Tuning a nanobody against a Rhynchospora glutathione S-transferase

The surface this nanobody covers is a largely helical patch of a glutathione S-transferase from Rhynchospora, lined with aromatic and aliphatic side chains and a few polar ones. All structures and binding effects described here are computed, and none has been measured.

The target, possibly a single domain of the enzyme: MLQEAREAFKTLEQALGSKNFFGGDQIGYLDLAIGWYAFWIPIYEEIESVSIVDNKNAPLLKAWFAKILDVDMIKTSLPPRDKVYEFSKHLQAHWRNASPLK

The starting nanobody: EVQLVESGGGLVQAGGSLRLSCVASGIPLELYPTAWYRQPPGNERDWVATIAGQLPIYPDSVKGRFTVSRDNAKNTLYLQMNSLEPEDTATYYCWDMYFDIWGQGTLVTVSS

Computed backbone of the complex, before any changes:
Amino acid sequence: MLQEAREAFKTLEQALGSKNFFGGDQIGYLDLAIGWYAFWIPIYEEIESVSIVDNKNAPLLKAWFAKILDVDMIKTSLPPRDKVYEFSKHLQAHWRNASPLK
Amino acid sequence: EVQLVESGGGLVQAGGSLRLSCVASGIPLELYPTAWYRQPPGNERDWVATIAGQLPIYPDSVKGRFTVSRDNAKNTLYLQMNSLEPEDTATYYCWDMYFDIWGQGTLVTVSS
């Protein structure tokens, strides 16, 4: 799972190349389609203590995360980060306590 | 336990309309990116629609005909399908992209 995800993002990094966005200088269709990565992947990484998109495996895609989150259409559509983080952390803690002891 | 259950599939004539539902339990859909995919008979799953936060996104193949929406009070994802074509015949699945959880699917058959 984690290794497969890292390989998939390397492929996506190659498709992005040196462009600002997948649409070139401006946000395009693919940027909208996968823009959610920029918000939810870092939250998942923080909670699970894993690295999926980092400066070693996908530095250009990591930079793209910051660029896409600054696009008004994306930025204004997102749910509150605090609520996503807290619920995801609560679910991870509940799962961990239930599984290892039984 | 996180679970997604699709419903609303059936037989419909070309040009007709159908609304699919995906009821979620264990997660609030409003906080996570969710999508509709479909698998035509004998083919791979194809992306149909995504809703991330309040942003709906569609491929060109369904844009203008399909609308994804969410009722947060019912924790339900909807897919409104209009102007259906025989090529839309498929099993339709909802997918929670953060948790990587799929429903069991609901069959839509569009006859000419």
């Amino acid at each position: 799972m984690l290794q497969e995800a890292r390989e998939a993002f390397k492929t996506l990094e190659q498709a992005l190349g040196s462009k600002n966005f997948f649409g070139g200088d401006q946000i395009g269709y693919l940027d909208l389609a996968i823009g959610w990565y920029a918000f939810w992947i870092p939250i998942y990484e923080e909670i699970e203590s894993v690295s999926i998109v980092d400066n070693k495996n996908a530095p250009l895609l990591k930079a793209w995360f910051a660029k896409i989150l600054d696009v008004d259409m994306i930025k204004t559509s997102l749910p509150p980060r605090d609520k996503v983080y807290e619920f995801s952390k609560h679910l991870q803690a509940h799962w961990r306590n239930a599984s290892p002891l039984k | 336990e996180v679970q997604l259950v699709e419903s609303g599939g059936g037989l419909v004539q070309a040009g007709g309309s159908l609304r699919l539902s995906c009821v979620a339990s264990g997660i609030p859909l409003e906080l996570y990116p969710t999508a509709w995919y479909r698998q035509p008979p004998g083919n791979e799953r194809d992306w149909v629609a995504t809703i991330a936060g309040q942003l709906p996104i569609y491929p060109d193949s369904v844009k203008g005909r399909f609308t994804v929406s969410r009722d947060n009070a019912k924790n339900t994802l909807y897919l409104q399908m209009n102007s259906l074509e025989p090529e839309d015949t498929a099993t339709y699945y909802c997918w929670d992209m953060y948790f990587d959880i799929w429903g069991q699917g609901t069959l839509v058959t569009v006859s000419s």

Numbering runs sequentially along each chain, with no antibody scheme applied. At the start, the binder's CDR1 loop lies against target W36, W40, K83, V84, F87 and S88. CDR2 reaches target Y29, L32, A33, W40, M73 and S77, while CDR3 meets target W36, W40, Y44, S88 and L91. Every mutation is in the binder, and each mutant is made from and compared with the template, the best design so far.

Problem: By your best estimate, does L55D strengthen, weaken or preserve binding to the target?

Solution: It greatly weakens binding, by this estimate. In CDR2, L55 rests against target M73, whereas the mutant has no reliable placement. A charged carboxylate is probably a poor partner for the greasy methionine side chain.

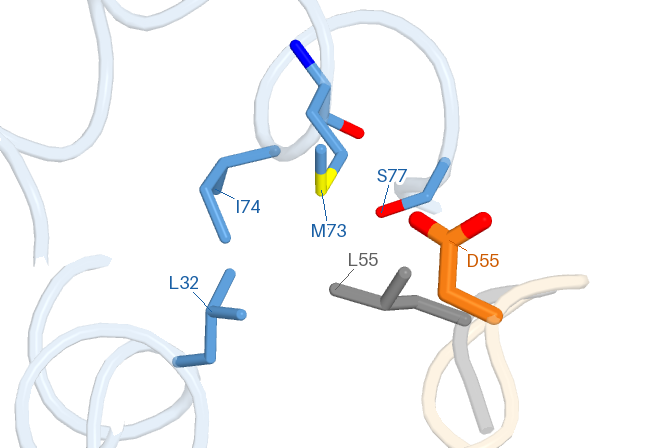
L55D, overlaid on the template's pose near target L32, M73, I74 and S77, with the old side chain gray, the new one orange and target residues blue. In every panel, a dashed line is a polar contact in that particular model; the discussion ignores those that don't recur across predictions.

Problem: Does F99W confer improved recognition of the target?

Solution: Yes, predicted recognition improves. F99 in CDR3 touches only target L91, while tryptophan also reaches S88, Q92 and W95. Its larger ring system seems to cover more of this helical surface, although the backbone hydrogen bond from binder Y58 to target Y29 disappears. This mutant becomes the template.

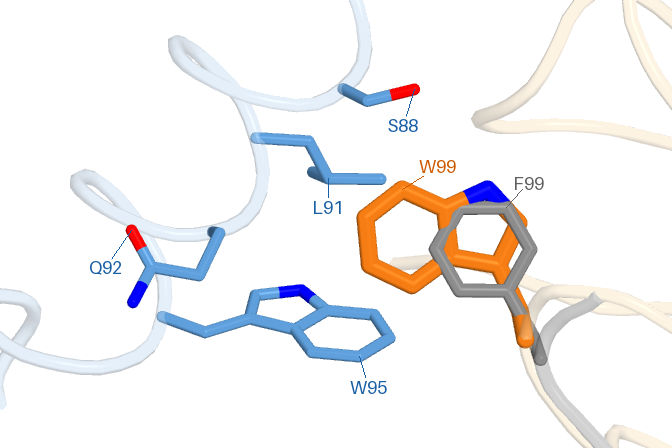
F99W beside target S88, L91, Q92 and W95.

Problem: How would binding shift if the binder took on Y98L?

Solution: It would likely weaken. Y98 in CDR3 lies against target W40, Y44 and S88, and leucine keeps the aromatic partners but loses S88. Binder I27 and Y32 gain contact with target L91, and Y32 with W40, but these apparently cannot replace the tyrosine's reach and flat ring. The template keeps Y98.

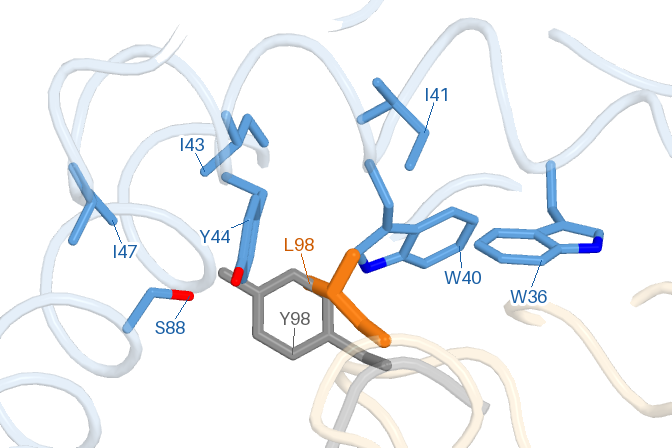
Y98L among target W36, W40, Y44 and S88.

Problem: Identify the impact of L31N/Y32N on binding strength.

Solution: Predicted strength decreases sharply. In CDR1, L31 touches target K83, V84 and F87, and its backbone hydrogen-bonds to W40. Binder Y32 touches target F87 and hydrogen-bonds to S88. The mutant finds no dependable pose, plausibly because small polar amides remove so much nonpolar surface, though neither mutation can be blamed alone.

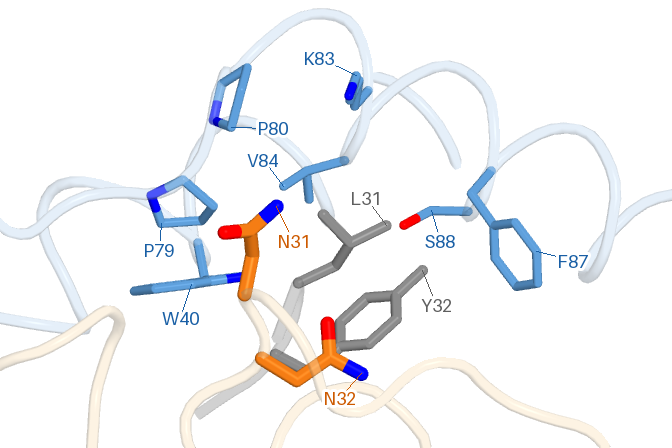
L31N/Y32N overlaid on the template's pose near target W40, K83, V84, F87 and S88.

Problem: Is L31V/A52T expected to increase affinity for the target?

Solution: No; a large decrease is expected. L31 sits against target K83, V84 and F87, and A52 in CDR2 against target W40. With both changed, the binder's position becomes uncertain. Valine may fall short of its partners, or threonine may crowd the tryptophan.

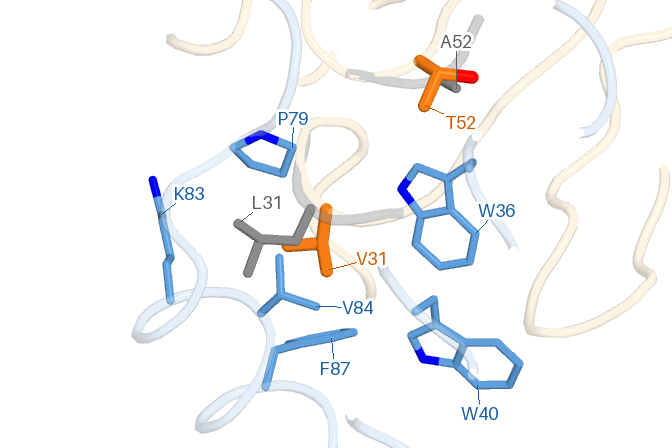
L31V/A52T near target W36, W40, K83, V84 and F87.

Problem: Would you estimate that Y32W/G53E strengthens, weakens or preserves binding?

Solution: It weakens binding severely, by this estimate, and no trustworthy pose emerges. Tryptophan lacks the hydroxyl with which binder Y32 can bond to target S88. Glutamate adds bulk and charge in CDR2, where G53 only grazes target W40, S77 and P79. Either change could be responsible.

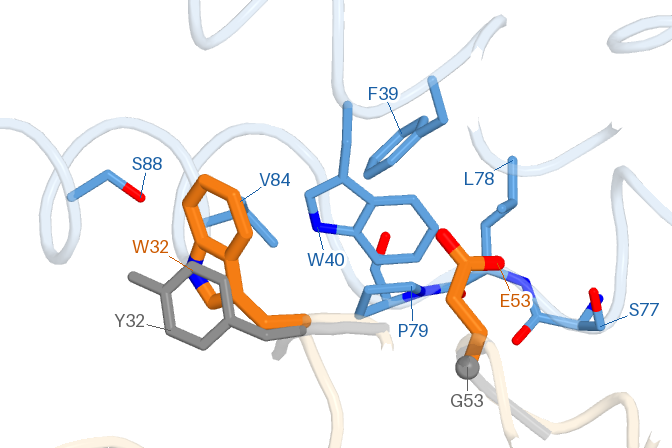
Y32W/G53E overlaid on the template's pose near target W40, S77, P79, V84 and S88.

Problem: Does T34H/W99F give better recognition of the target?

Solution: No, predicted recognition is much worse. Back at phenylalanine, binder position 99 keeps target L91 and W95 but loses S88 and Q92, consistent with the earlier benefit of tryptophan. Position 34 in CDR1 has no lasting target contact with either side chain, so the contacts cannot explain any further cost from histidine.

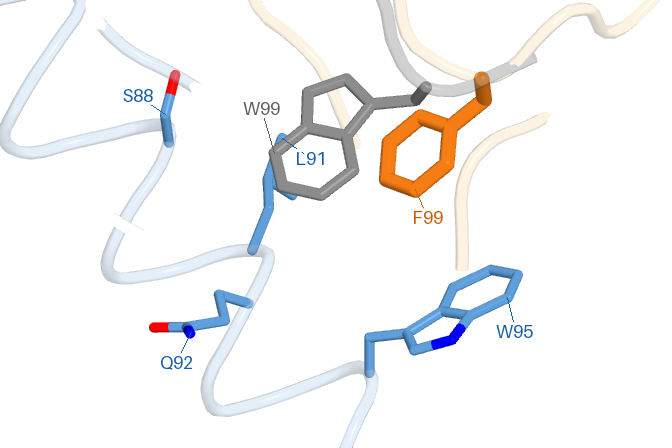
W99F beside target S88, L91, Q92 and W95.

Problem: What would happen to binding if the binder took on L31R?

Solution: It would likely weaken a great deal. Leucine nestles against target K83, V84 and F87, but the arginine mutant cannot be placed with confidence. A long, positively charged side chain probably suits neither the nonpolar contacts nor the neighbouring lysine.

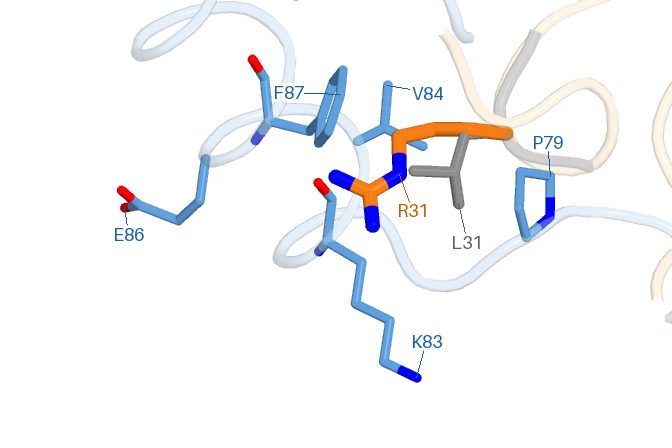
L31R overlaid on the template's pose near target K83, V84, E86 and F87.

Problem: Identify the effect of P28V/M97W on binding strength.

Solution: Predicted strength increases. In CDR1, valine touches target F87 just as proline does. In CDR3, M97 meets only target W36, whereas tryptophan spans W36, Y37, W40 and I41. Elsewhere, binder A52 gains target W36 and binder Y58 regains its bond to target Y29, while binder W47 loses target Y29 and binder I57 loses target L32. A broad ring filling an aromatic patch is a plausible explanation, but neither mutation is tested alone. Both enter the template.

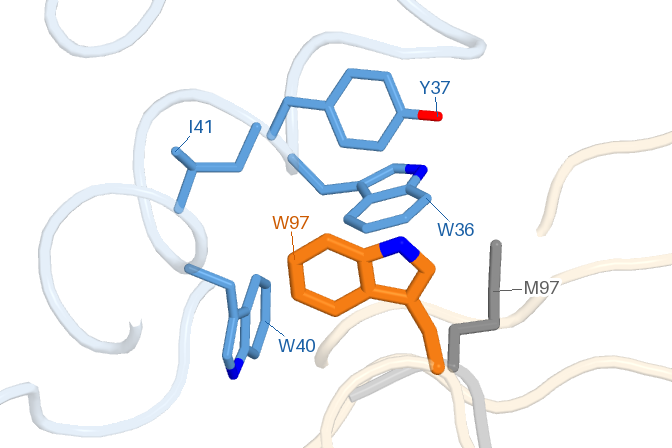
M97W against target W36, Y37, W40 and I41.

Problem: Should A52E/W97L be expected to raise affinity?

Solution: No; a steep fall is expected, with no convincing pose. A52 lies against target W36 and W40, an awkward place for a charged glutamate. Leucine also offers less surface than W97 to target W36, Y37, W40 and I41. Both changes may contribute.

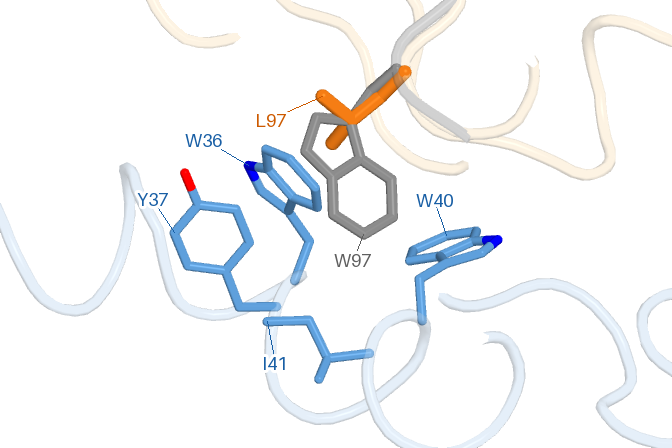
W97L overlaid on the template's pose beside target W36, Y37, W40 and I41.

Problem: What is your best estimate of how W97Y/Y98S affects binding?

Solution: It weakens binding, by this estimate. Y97 keeps target W36 and W40 but loses Y37 and I41. Binder S98 gives up the tyrosine's contacts and makes a backbone hydrogen bond to target W95. The pose shifts: binder Y32 trades target F87 for W40 and V84, and W99 loses target S88 and Q92. Together, the smaller side chains seem to seat CDR3 less well.

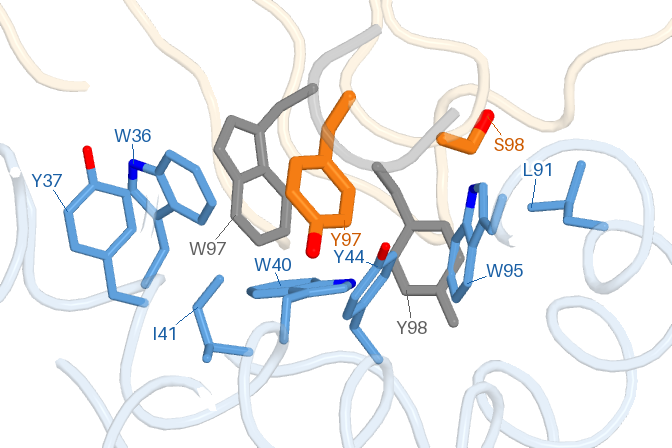
W97Y/Y98S among target W36, Y37, W40, I41, Y44 and W95.

Problem: Does L55T improve recognition of the target?

Solution: No, predicted recognition worsens greatly. The template's L55 leans on target M73, and the mutant has no well-defined pose. Since uncharged threonine fares badly as aspartate does, this position probably needs leucine's length and nonpolar character.

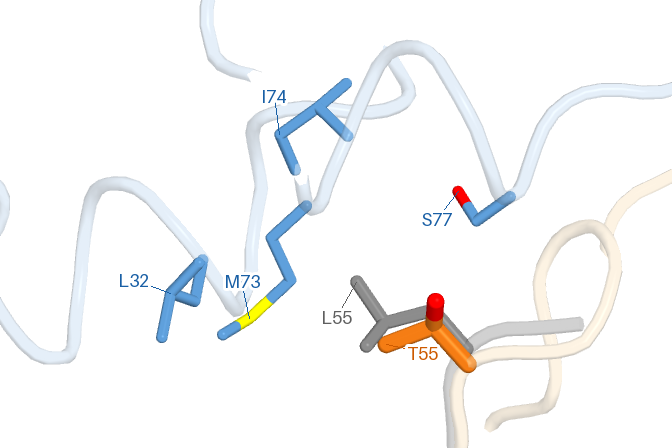
L55T overlaid on the template's pose near target L32, M73, I74 and S77.

Problem: How would binding respond to L31G?

Solution: It would likely weaken drastically, and the binder's placement is unreliable. Glycine could in principle keep the backbone bond to target W40, but it has no side chain to lay against K83, V84 and F87. The lost nonpolar surface, perhaps with a looser loop, is the likely cause.

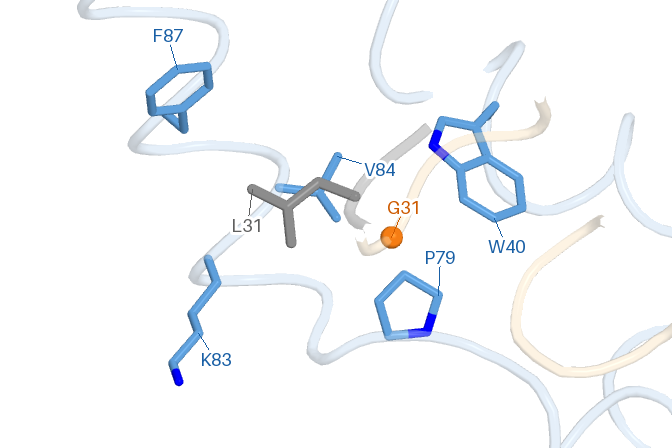
L31G overlaid on the template's pose near target W40, K83, V84 and F87.

Problem: Identify what I57G does to binding strength.

Solution: Predicted strength drops steeply. I57 in CDR2 touches target A33, and without it no firm pose is found. That modest contact hardly explains so large a loss, so isoleucine may also support the shape of its own loop.

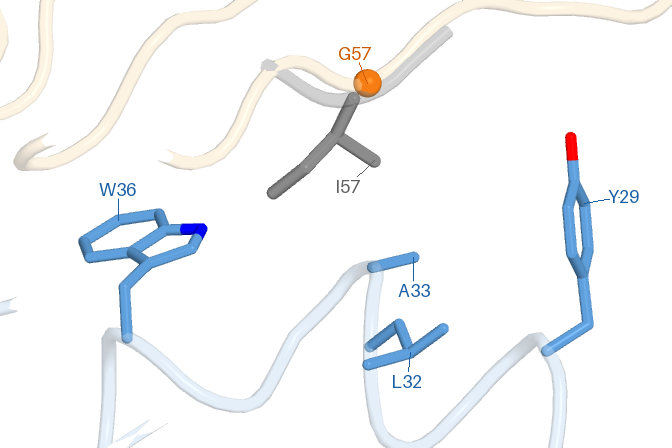
I57G near target Y29, L32, A33 and W36.

Problem: Is G53R expected to increase affinity?

Solution: No; a large decrease is expected. G53 just brushes target W40, S77 and P79, and the arginine mutant has no credible pose. Together with the earlier glutamate mutant, this suggests little room for a long charged side chain, or a backbone shape that needs glycine.

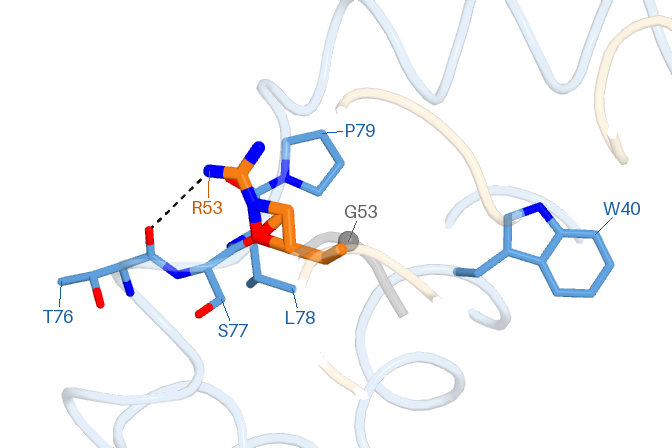
G53R near target W40, S77, L78 and P79.

Problem: In your estimation, does I27R/Y58D strengthen, weaken or preserve binding?

Solution: It weakens binding greatly, by this estimate, leaving the pose in doubt. I27 in CDR1 skims target F87 and L91, while Y58 in CDR2 bonds through its backbone to target Y29. Charge may be unwelcome at either position, and the paired change cannot tell us which.

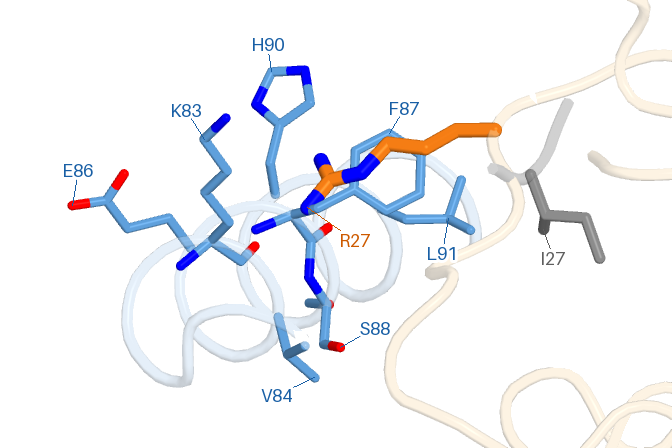
I27R overlaid on the template's pose near target K83, F87, S88 and L91.

Problem: Does Y58W confer improved recognition of the target?

Solution: No, predicted recognition is far poorer. The backbone bond to target Y29 disappears, and W58 makes no consistent target contact. An earlier mutant improves despite losing that bond, so the contacts leave the large drop unexplained. The bulkier ring may disturb CDR2.

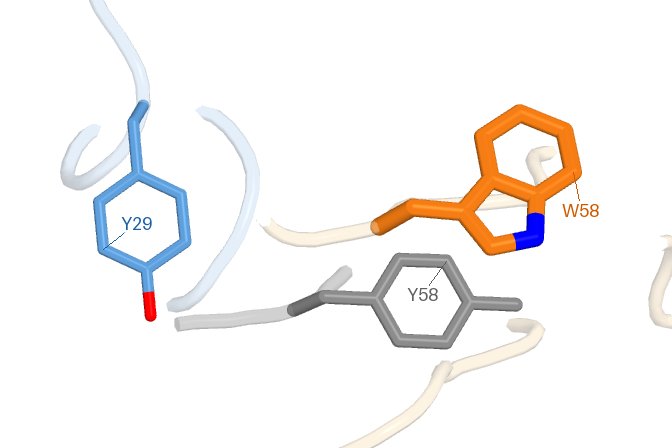
Y58W beside target Y29.

Problem: How would binding shift with Y98N/I101V?

Solution: It would likely weaken substantially. Y98 lies against target W40, Y44 and S88, whereas asparagine only grazes W40, W95 and R96. Also in CDR3, I101 touches target W95, a contact the shorter valine does not sustain. Binder W99 loses target Q92, though binder I57 regains target L32. The two smaller side chains probably leave the surface poorly covered, with the share of each unknown.

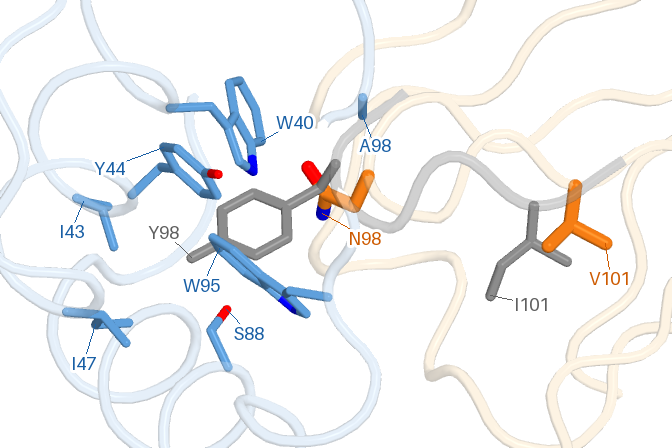
Y98N/I101V among target W40, Y44, S88 and W95.

Problem: Identify the impact of Y58F on binding strength.

Solution: Predicted strength is essentially unaffected. F58 keeps the backbone hydrogen bond to target Y29, suggesting that the tyrosine hydroxyl is dispensable as long as a ring of the same size remains. With no clear gain, the template keeps Y58.

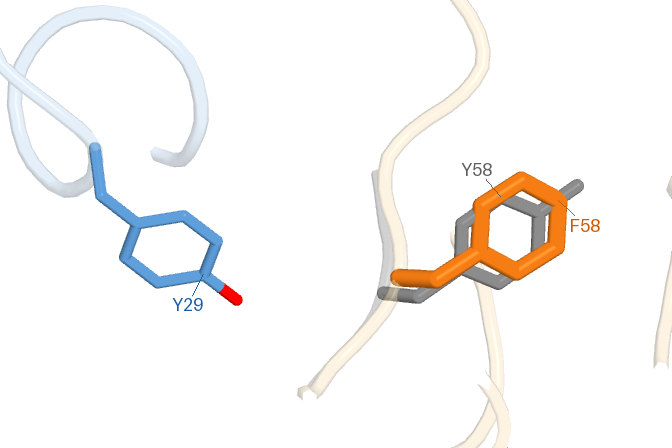
Y58F beside target Y29.

The best design overall carries P28V/M97W/F99W. It is predicted to bind far better than the starting nanobody, and its modelled interface is well defined.

The final nanobody: EVQLVESGGGLVQAGGSLRLSCVASGIVLELYPTAWYRQPPGNERDWVATIAGQLPIYPDSVKGRFTVSRDNAKNTLYLQMNSLEPEDTATYYCWDWYWDIWGQGTLVTVSS

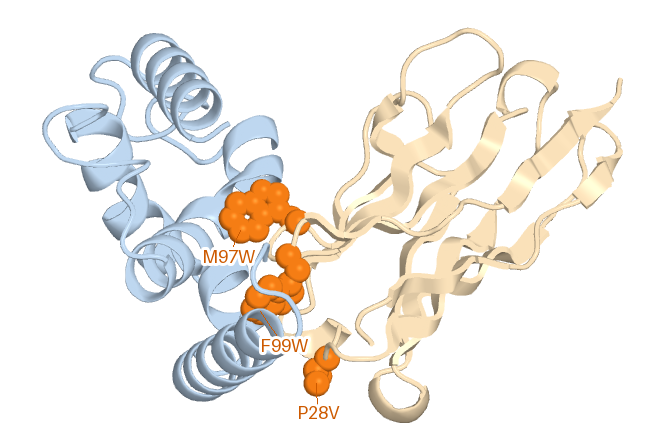
The final complex, with the target pale blue, the binder pale orange and the side chains that differ from the start as orange spheres.

For this target, the predictions favor broad aromatic side chains in CDR3. Binder W97 covers target W36, Y37, W40 and I41; Y98 meets W40, Y44 and S88; and W99 spans S88, L91, Q92 and W95, with binder I101 also touching W95. Every mutant with a smaller side chain at these positions scores worse, although the clearest evidence, from single mutations, is for Y98 and W99.

In CDR1, the predictions favor leucine at 31 against target K83, V84 and F87. Binder Y32 supplies a ring for target F87 and a hydrogen bond to S88, though it is never varied alone. In CDR2, they favor nonpolar L55 against target M73, I57 against target A33, a small residue at 52 and glycine at 53. Binder position 58 accepts tyrosine or phenylalanine but fares badly as tryptophan.

The changes to avoid, on these predictions, are charged or small polar side chains at the nonpolar contacts, glycine in place of binder L31 or I57, and long side chains where CDR2 passes close to target W40.